Substitutions in a nanobody designed against a DUF2442 protein

The target was a small DUF2442 domain-containing protein from Alphaproteobacteria. Its binding site spanned helices, strands and loops, mixing acidic side chains with tyrosines and other nonpolar surfaces. All structures and binding outcomes described here were computed, not measured.

Target sequence: MYYIAKATANPDFTVTIEWQHGPTSIVDFKPTIAKGKVFTPLADVAFFTGKLYVAEDGYYLGWPVEIDFSADSLWYRTHPDDLKRDYPDVAAE

Starting nanobody sequence: QLQLVESGGGLVQAGGSMRLSCAASRNIRYDIVGWHRQAPGKQRELVAKIDPLGTDYADSVKGRFTISRDNTKNTVYLQMNSLKVEDTAVYYCAALDIRRLEYYWGQGTQVTVSS

The predicted pose of the binder on its target:
Amino acid sequence: MYYIAKATANPDFTVTIEWQHGPTSIVDFKPTIAKGKVFTPLADVAFFTGKLYVAEDGYYLGWPVEIDFSADSLWYRTHPDDLKRDYPDVAAE
Amino acid sequence: QLQLVESGGGLVQAGGSMRLSCAASRNIRYDIVGWHRQAPGKQRELVAKIDPLGTDYADSVKGRFTISRDNTKNTVYLQMNSLKVEDTAVYYCAALDIRRLEYYWGQGTQVTVSS
Repeated sequence: MYYIAKATANPDFTVTIEWQHGPTSIVDFKPTIAKGKVFTPLADVAFFTGKLYVAEDGYYLGWPVEIDFSADSLWYRTHPDDLKRDYPDVAAE
Repeated sequence: QLQLVESGGGLVQAGGSMRLSCAASRNIRYDIVGWHRQAPGKQRELVAKIDPLGTDYADSVKGRFTISRDNTKNTVYLQMNSLKVEDTAVYYCAALDIRRLEYYWGQGTQVTVSS
């Protein structure tokens, strides 16, 4: 199970994540923003960069209008080999 | 879409026990399922989570709370023992659909622990 130590939202609509167990990832949020609907506020660069928060327990990050992402989801987005290792039946499909 | 419905909340005296249920609209045997809680004026916090690899708990509930899963009923449980007034919160079930990497929330159930 994965936990976030620190996260920084960048003007190119990426988030740099420092994980509690040491690594760093960069997550591209442009595809998420393109879904629209509840994610539409993220298209405002001032909101995206200025309002990002990380939970005190490190289990999720998000933005104030109930937009959040679990640390586990962000880890597997950036580590597909770990997804295959941990969930081989799902990854084989 | 994954739908989650919590039940089992209510009023209980301190020192008592309560079991919450989270019923899913489909099989969740591969998904990461967690219980979160939010007390008034506080940030929502993870209480416990379960996946095929194991379980994890917040330090404040270790030894008192147990998360479990019944895959035949598509249901995740939170057994809460030795309840304290500080356990009073709205309890939310949440699941990461591991196939889509999408996160779904239930509507919550109130737990109130009286002294």

Numbering runs sequentially along each chain, without an antibody scheme. The nanobody's CDR3 loop lay mainly against helical target residues, including Ser73, Tyr76 and Val90. CDR1 reached target Asp72, Asp89 and Val90, while CDR2 met the target's N-terminus and the area around Tyr87. The framework also took part, contacting target Tyr59 and its neighbors. Each variant was made from the template, meaning the best design so far.

Put simply, T55M left the binder predicted to stick to the target about as before. Thr55, in CDR2, had only grazed target Met1, so there was probably little to lose. The methionine could not be placed reliably, and the template was kept.

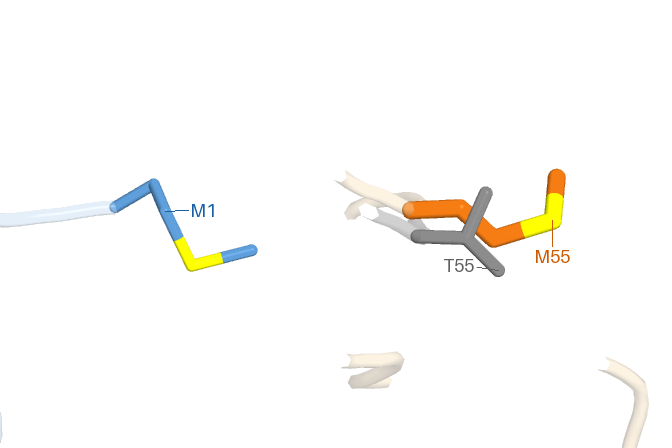
T55M is shown with target Met1, with the old side chain in gray, the new one in orange and the target residue in blue. Dashes in these pictures mark polar contacts in a single prediction; a bond that most other predictions lack is treated as absent in the text.

Next to the template, the L53G variant was predicted to bind about equally well. Leu53 in CDR2 had rested against target Asp86. The variant's pose was uncertain, but glycine has no side chain to offer, which suggested that this contact contributed little. Leucine stayed.

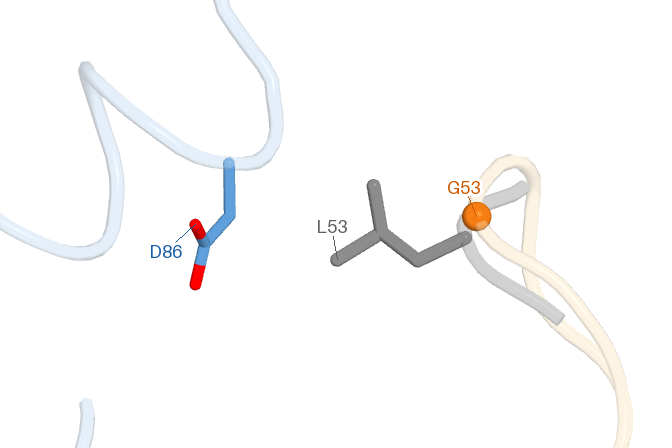
L53G is shown with target Asp86.

Relative to the template, D56N and L101G together made the predicted interaction weaker. In CDR2, Asp56 had touched target Met1 and hydrogen-bonded to Tyr3, while Leu101 in CDR3 had lain against target Tyr76 and Arg77. Losing either the charge or the nonpolar bulk could have mattered, and no dependable pose emerged to show what changed. Neither substitution was kept.

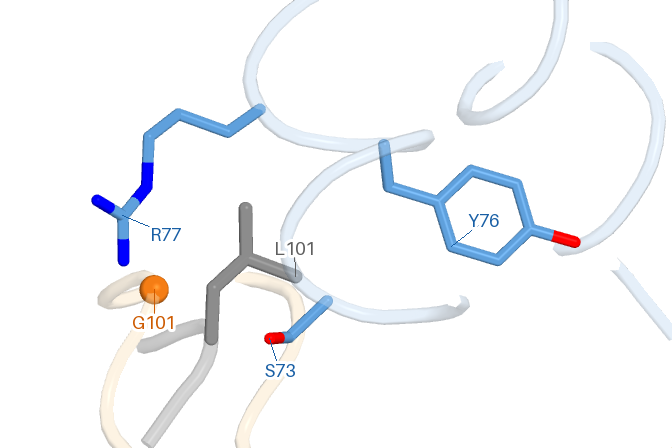
L101G is shown with target Ser73, Tyr76 and Arg77.

The outcome of L96Y with R99K was a predicted loss of binding. In CDR3, Leu96 had fitted against target Asp72 and Ser73, and Arg99 had touched target Val90 while forming a salt bridge with Glu93. Tyrosine may have been too bulky, or lysine too short despite keeping the charge, but the variant's geometry was too uncertain to tell. The template stood.

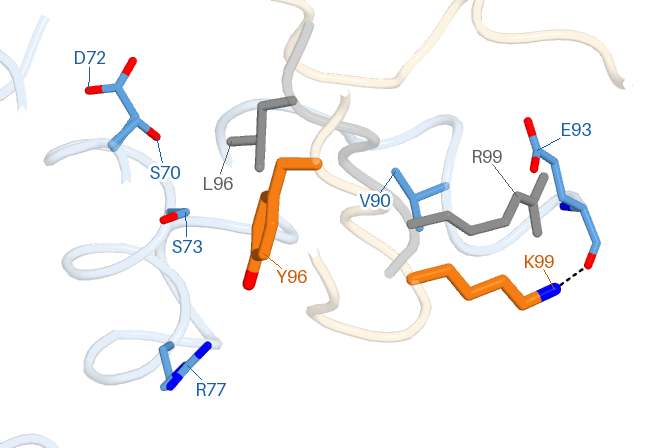
R99K and L96Y are shown with target Ser70, Asp72, Ser73, Arg77, Val90 and Glu93.

With D51M and G54W, the computed affinity stayed about where it was. Both positions lay in CDR2, where Asp51 had brushed target Met1 and Tyr87, and Gly54 had just reached Met1. Larger nonpolar side chains can bury more surface, but this pair brought no net benefit, and where they settled was unclear. They were not carried forward.

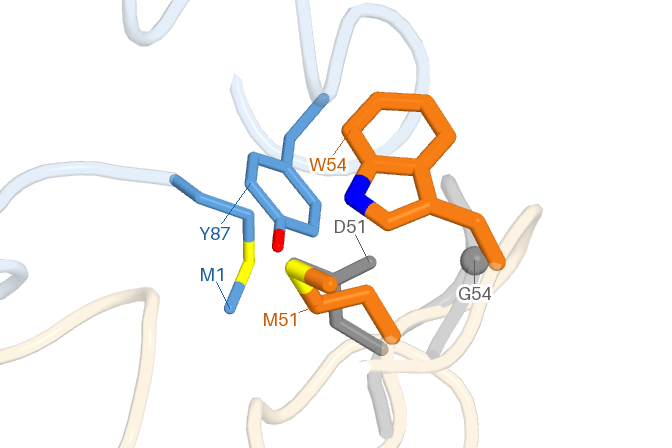
D51M and G54W are shown with target Met1 and Tyr87.

In short, Y30T with Y103K gave a binder predicted to stick more tightly. In CDR1, Thr30 kept the tyrosine's contact with target Val90 but gave up its packing and hydrogen bond with Asp89. In CDR3, Lys103 exchanged packing against target Ser70 for a salt bridge with Asp68. Binder Arg44 also paired with that aspartate and settled against target Tyr60, while binder Trp105 lost its hydrogen bond to Asp68. The new charge pairs on this acidic strand may have helped, though neither substitution was tested alone. Both entered the template.

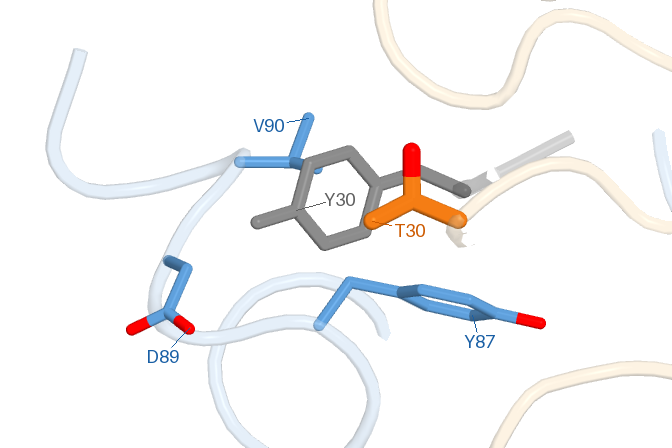
Y30T is shown with target Tyr87, Asp89 and Val90.

Compared with the new template, the D51S variant was predicted to bind far better. In that template, Asp51 of CDR2 had hydrogen-bonded to target Tyr87, whereas serine only skimmed Tyr87 and Met1, so the contacts did not explain the gain. One possibility was that a small, neutral side chain avoided the cost of holding a negative charge near an acidic surface. Methionine had also removed the charge, without benefit, but it was bulkier and had come with a tryptophan on an earlier template. Ser51 was adopted.

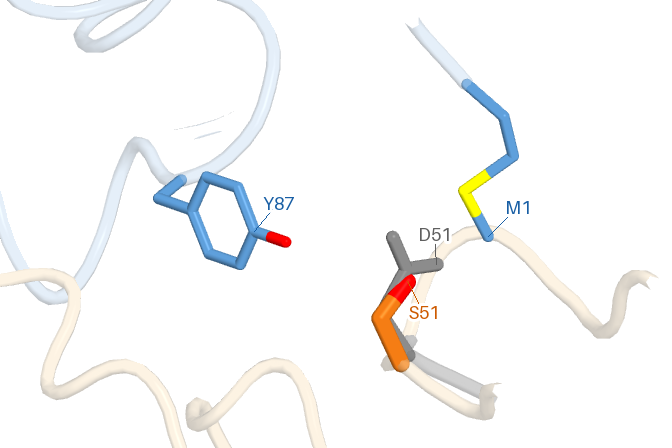
D51S is shown with target Met1 and Tyr87.

Against this template, L96N made the modelled interaction far weaker. Leu96 in CDR3 had sat against the target helix at Asp72 and Ser73. Asparagine is close to leucine in size but polar, and burying its amide is costly without well-placed hydrogen-bond partners. No reliable structure was available to confirm this, but the result suggested that the spot needed nonpolar packing even though the target residues were polar. Leucine was retained.

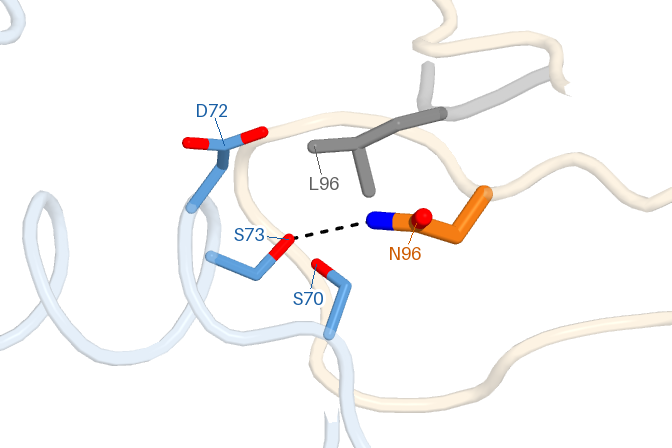
L96N is shown with target Ser70, Asp72 and Ser73.

The result of S51I with T55W was a loss of predicted binding. Ile51 pressed against target Met1, which serine had only grazed, while Trp55 made no more of Met1 than threonine had. Between them in CDR2, Leu53 lost its contact with target Asp86. That contact had seemed dispensable earlier, so its loss may have been a sign that the added bulk disturbed the loop. Both substitutions were dropped.

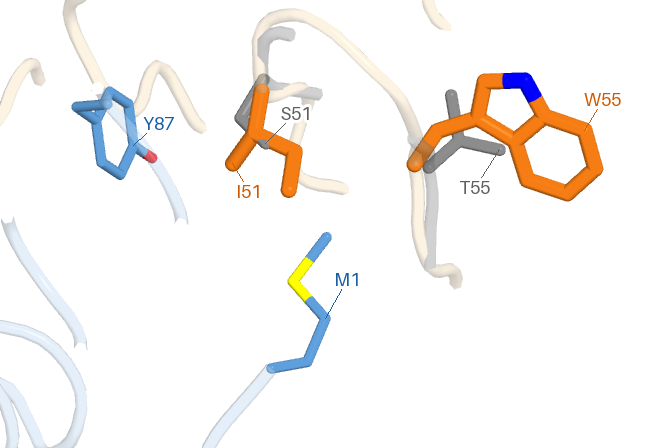
S51I and T55W are shown with target Met1 and Tyr87.

With L96I and L101Y, both in CDR3, the expected affinity fell. Ile96 met target Ser70 in place of Asp72 and Ser73, while Tyr101 kept leucine's partners, target Tyr76 and Arg77. Elsewhere, binder Arg29 gained a salt bridge to target Asp89, binder Ile32 reached target Tyr87, and binder Lys103 hydrogen-bonded to target Ser70. Those additions were evidently not enough. Isoleucine branches closer to the backbone than leucine and may have fitted the helix less well, although the tyrosine could also have been responsible. The template was unchanged.

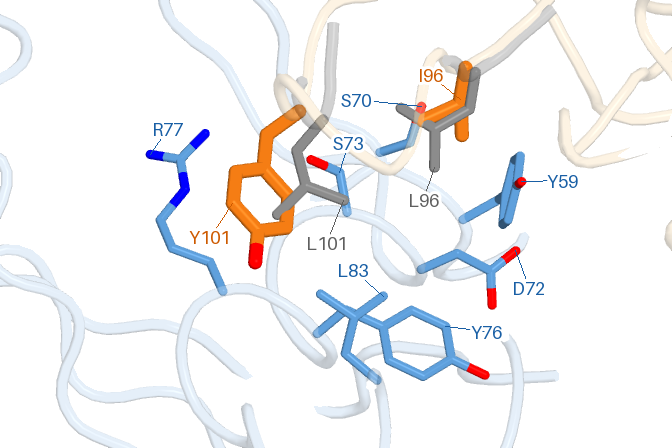
L101Y and L96I are shown with target Tyr59, Ser70, Asp72, Ser73, Tyr76, Arg77 and Leu83.

Put simply, T55P with I98V gave a binder predicted to stick less tightly. Ile98 in CDR3 had spanned a nonpolar patch made of target Tyr76, Leu83, Tyr87 and Val90. Valine, one carbon smaller, reached only the last two, though binder Ile32 picked up a contact with Tyr87. In CDR2, Pro55 lost threonine's faint touch on target Met1. Either thinner packing or proline's restriction of the backbone could have caused the decline, and the pair was set aside.

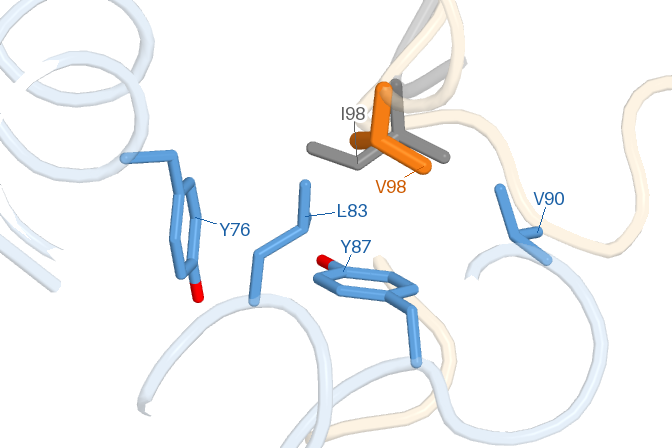
I98V is shown with target Tyr76, Leu83, Tyr87 and Val90.

Next to the template, the variant carrying D97S and L101G was predicted to bind far worse. Position 97 in CDR3 had no lasting contact with the target as either aspartate or serine. Gly101 gave up leucine's packing against target Tyr76 and Arg77, leaving only a slight touch on Ser73. Both variants containing L101G had now lost ground, which pointed to a need for that side chain. Still, each carried a second substitution, and Asp97 might have helped shape the loop. Neither change was kept.

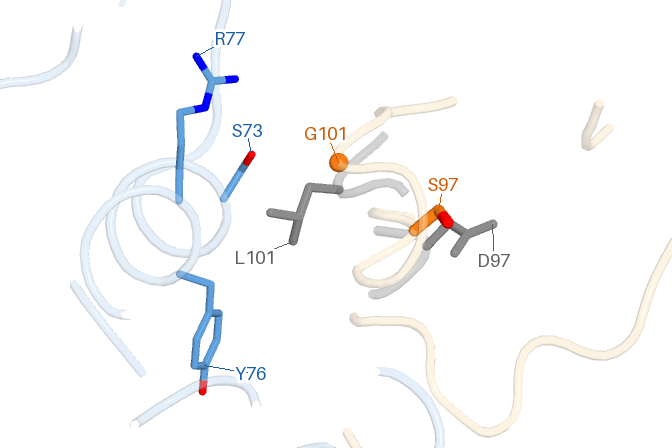
L101G and D97S are shown with target Ser73, Tyr76 and Arg77.

Relative to the template, P52V and K103T made the computed interaction far stronger. Val52 in CDR2 lay against target Tyr87, as proline had. Thr103 in CDR3 gave up the salt bridge to target Asp68 and only brushed Ser70. These contacts offered no clear reason for so large a gain. Valine may have let its loop relax, or the lysine may have been redundant with binder Arg44 already paired to Asp68. The two effects could not be separated, and both substitutions joined the template.

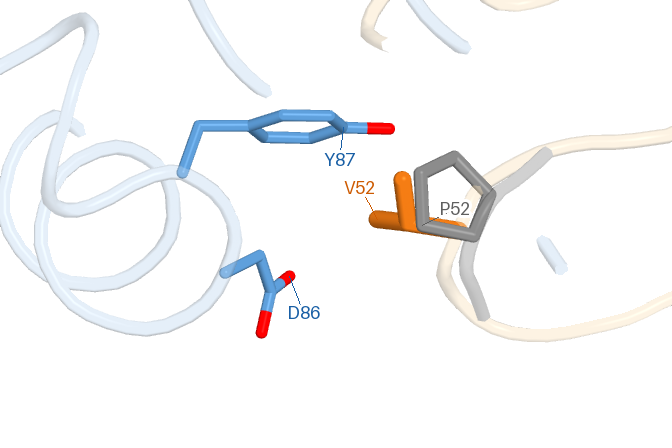
P52V is shown with target Asp86 and Tyr87.

The outcome of T30R with D56N was a large predicted loss of binding. Arg30 in CDR1 kept the contact with target Val90, added one with Tyr87 and formed a salt bridge with Glu93. Asn56 in CDR2 preserved the hydrogen bond to target Tyr3 but no longer rested on Met1. A bridge to the target's last residue, probably a mobile one, may have been worth little. D56N had also appeared in an earlier weakened variant, hinting that the aspartate mattered, although it was never tested alone. The template stood.

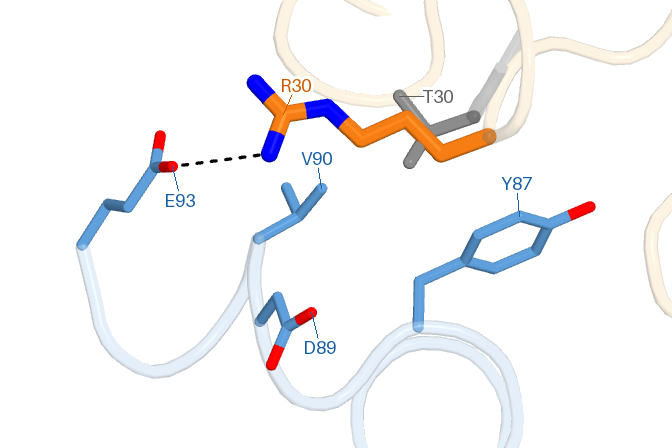
T30R is shown with target Tyr87, Asp89, Val90 and Glu93.

With T30D and T103F, the modelled affinity fell sharply. Asp30 in CDR1 only skimmed target Tyr87 and Val90, losing threonine's firmer contact with the valine. Phe103 in CDR3 spread over target Asp68, Phe69 and Ser70, and the framework contacts shifted. Binder Arg44 lost its packing on target Tyr60 and traded its salt bridge with Asp68 for one with Glu66, while binder Gln43 came off target Ala55. New contacts from binder Leu101 to target Ser73 and binder Trp105 to target Tyr60 did not compensate. The ring may have displaced Arg44, or the added negative charge may have suited the acidic surroundings poorly. Both substitutions were discarded.

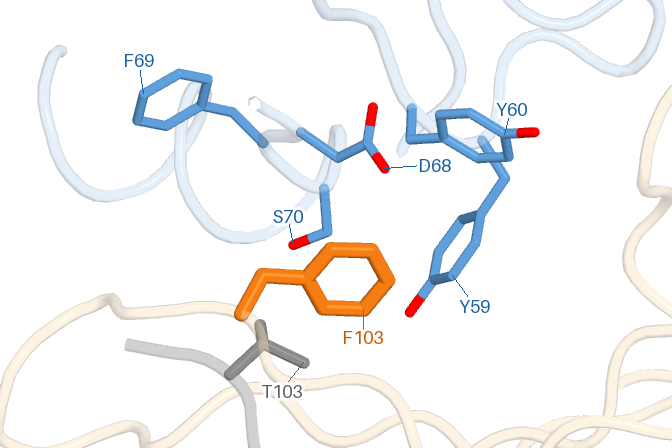
T103F is shown with target Tyr59, Tyr60, Asp68, Phe69 and Ser70.

In short, L96F left the binder predicted to stick far less tightly. Phe96 kept the contact with target Ser73 but lost Asp72. Its CDR3 neighbor Leu101 came away from target Tyr76 and Arg77, and binder Arg44 stopped packing against target Tyr60. Because this was a single substitution, it showed that nonpolar character alone was not enough here. The ring was probably too large and wedged nearby parts of the interface apart. Leu96 stayed.

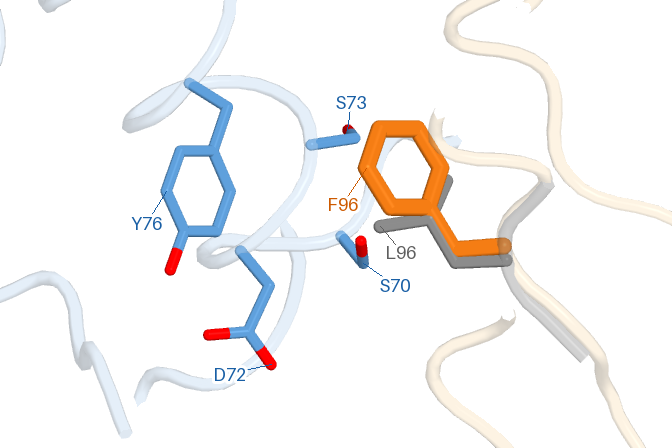
L96F is shown with target Ser70, Asp72, Ser73 and Tyr76.

Compared with the template, the variant with L53F and I98P was predicted to bind far worse. Phe53 in CDR2 added target Tyr87 to the existing contact with Asp86. Pro98 in CDR3 touched target Tyr87 and Val90, the same partners isoleucine had in this template. Binder Ile32 also reached Tyr87 and binder Trp105 regained its hydrogen bond to target Asp68, but binder Thr30 lost target Val90. The contacts hardly accounted for the size of the drop. Proline may have strained CDR3, or phenylalanine may have crowded the area around Tyr87. Neither was adopted.

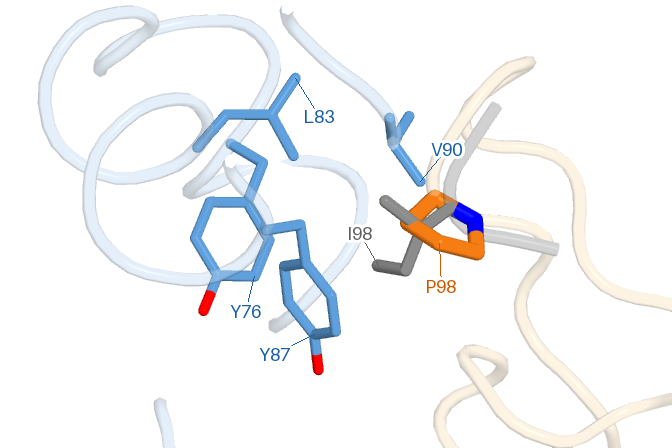
I98P is shown with target Tyr76, Leu83, Tyr87 and Val90.

The best design overall carried Y30T, D51S, P52V and Y103T, the last reached by way of lysine. It was predicted to bind far better than the starting nanobody, and its interface was modelled with confidence.

Final nanobody sequence: QLQLVESGGGLVQAGGSMRLSCAASRNIRTDIVGWHRQAPGKQRELVAKISVLGTDYADSVKGRFTISRDNTKNTVYLQMNSLKVEDTAVYYCAALDIRRLETYWGQGTQVTVSS

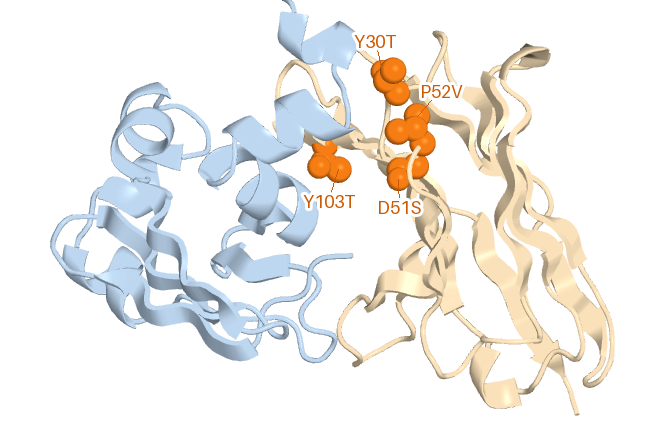
The final complex is shown with the target in pale blue, the binder in pale orange and the side chains that differ from the start as orange spheres.

Taken together, the predictions favored a binder that laid aliphatic CDR3 side chains on the target's helices. The clearest case was Leu96 against target Asp72 and Ser73, where both a polar and an aromatic replacement cost heavily on their own. Ile98 on target Tyr87 and Val90, and Leu101 on target Tyr76 and Arg77, also appeared worth preserving, though that evidence came from paired substitutions. Around this core, binder Arg44 and Lys49 paired with target Asp68 and Asp72, binder Asp56 hydrogen-bonded to target Tyr3, and binder His36 and Leu46 covered target Tyr59. Of those surrounding residues, only Asp56 was varied.

At the margins, the predictions favored modest, uncharged side chains: serine at binder position 51, the one gain traced to a single substitution, along with valine at 52 and threonine at 30 and 103. They argued against replacing Leu96 and, less certainly, against shrinking Ile98 or Leu101, putting proline at 98, neutralizing Asp56 or placing a charge at 30. Extra contacts alone were a poor guide, since several variants gained them and still lost predicted affinity.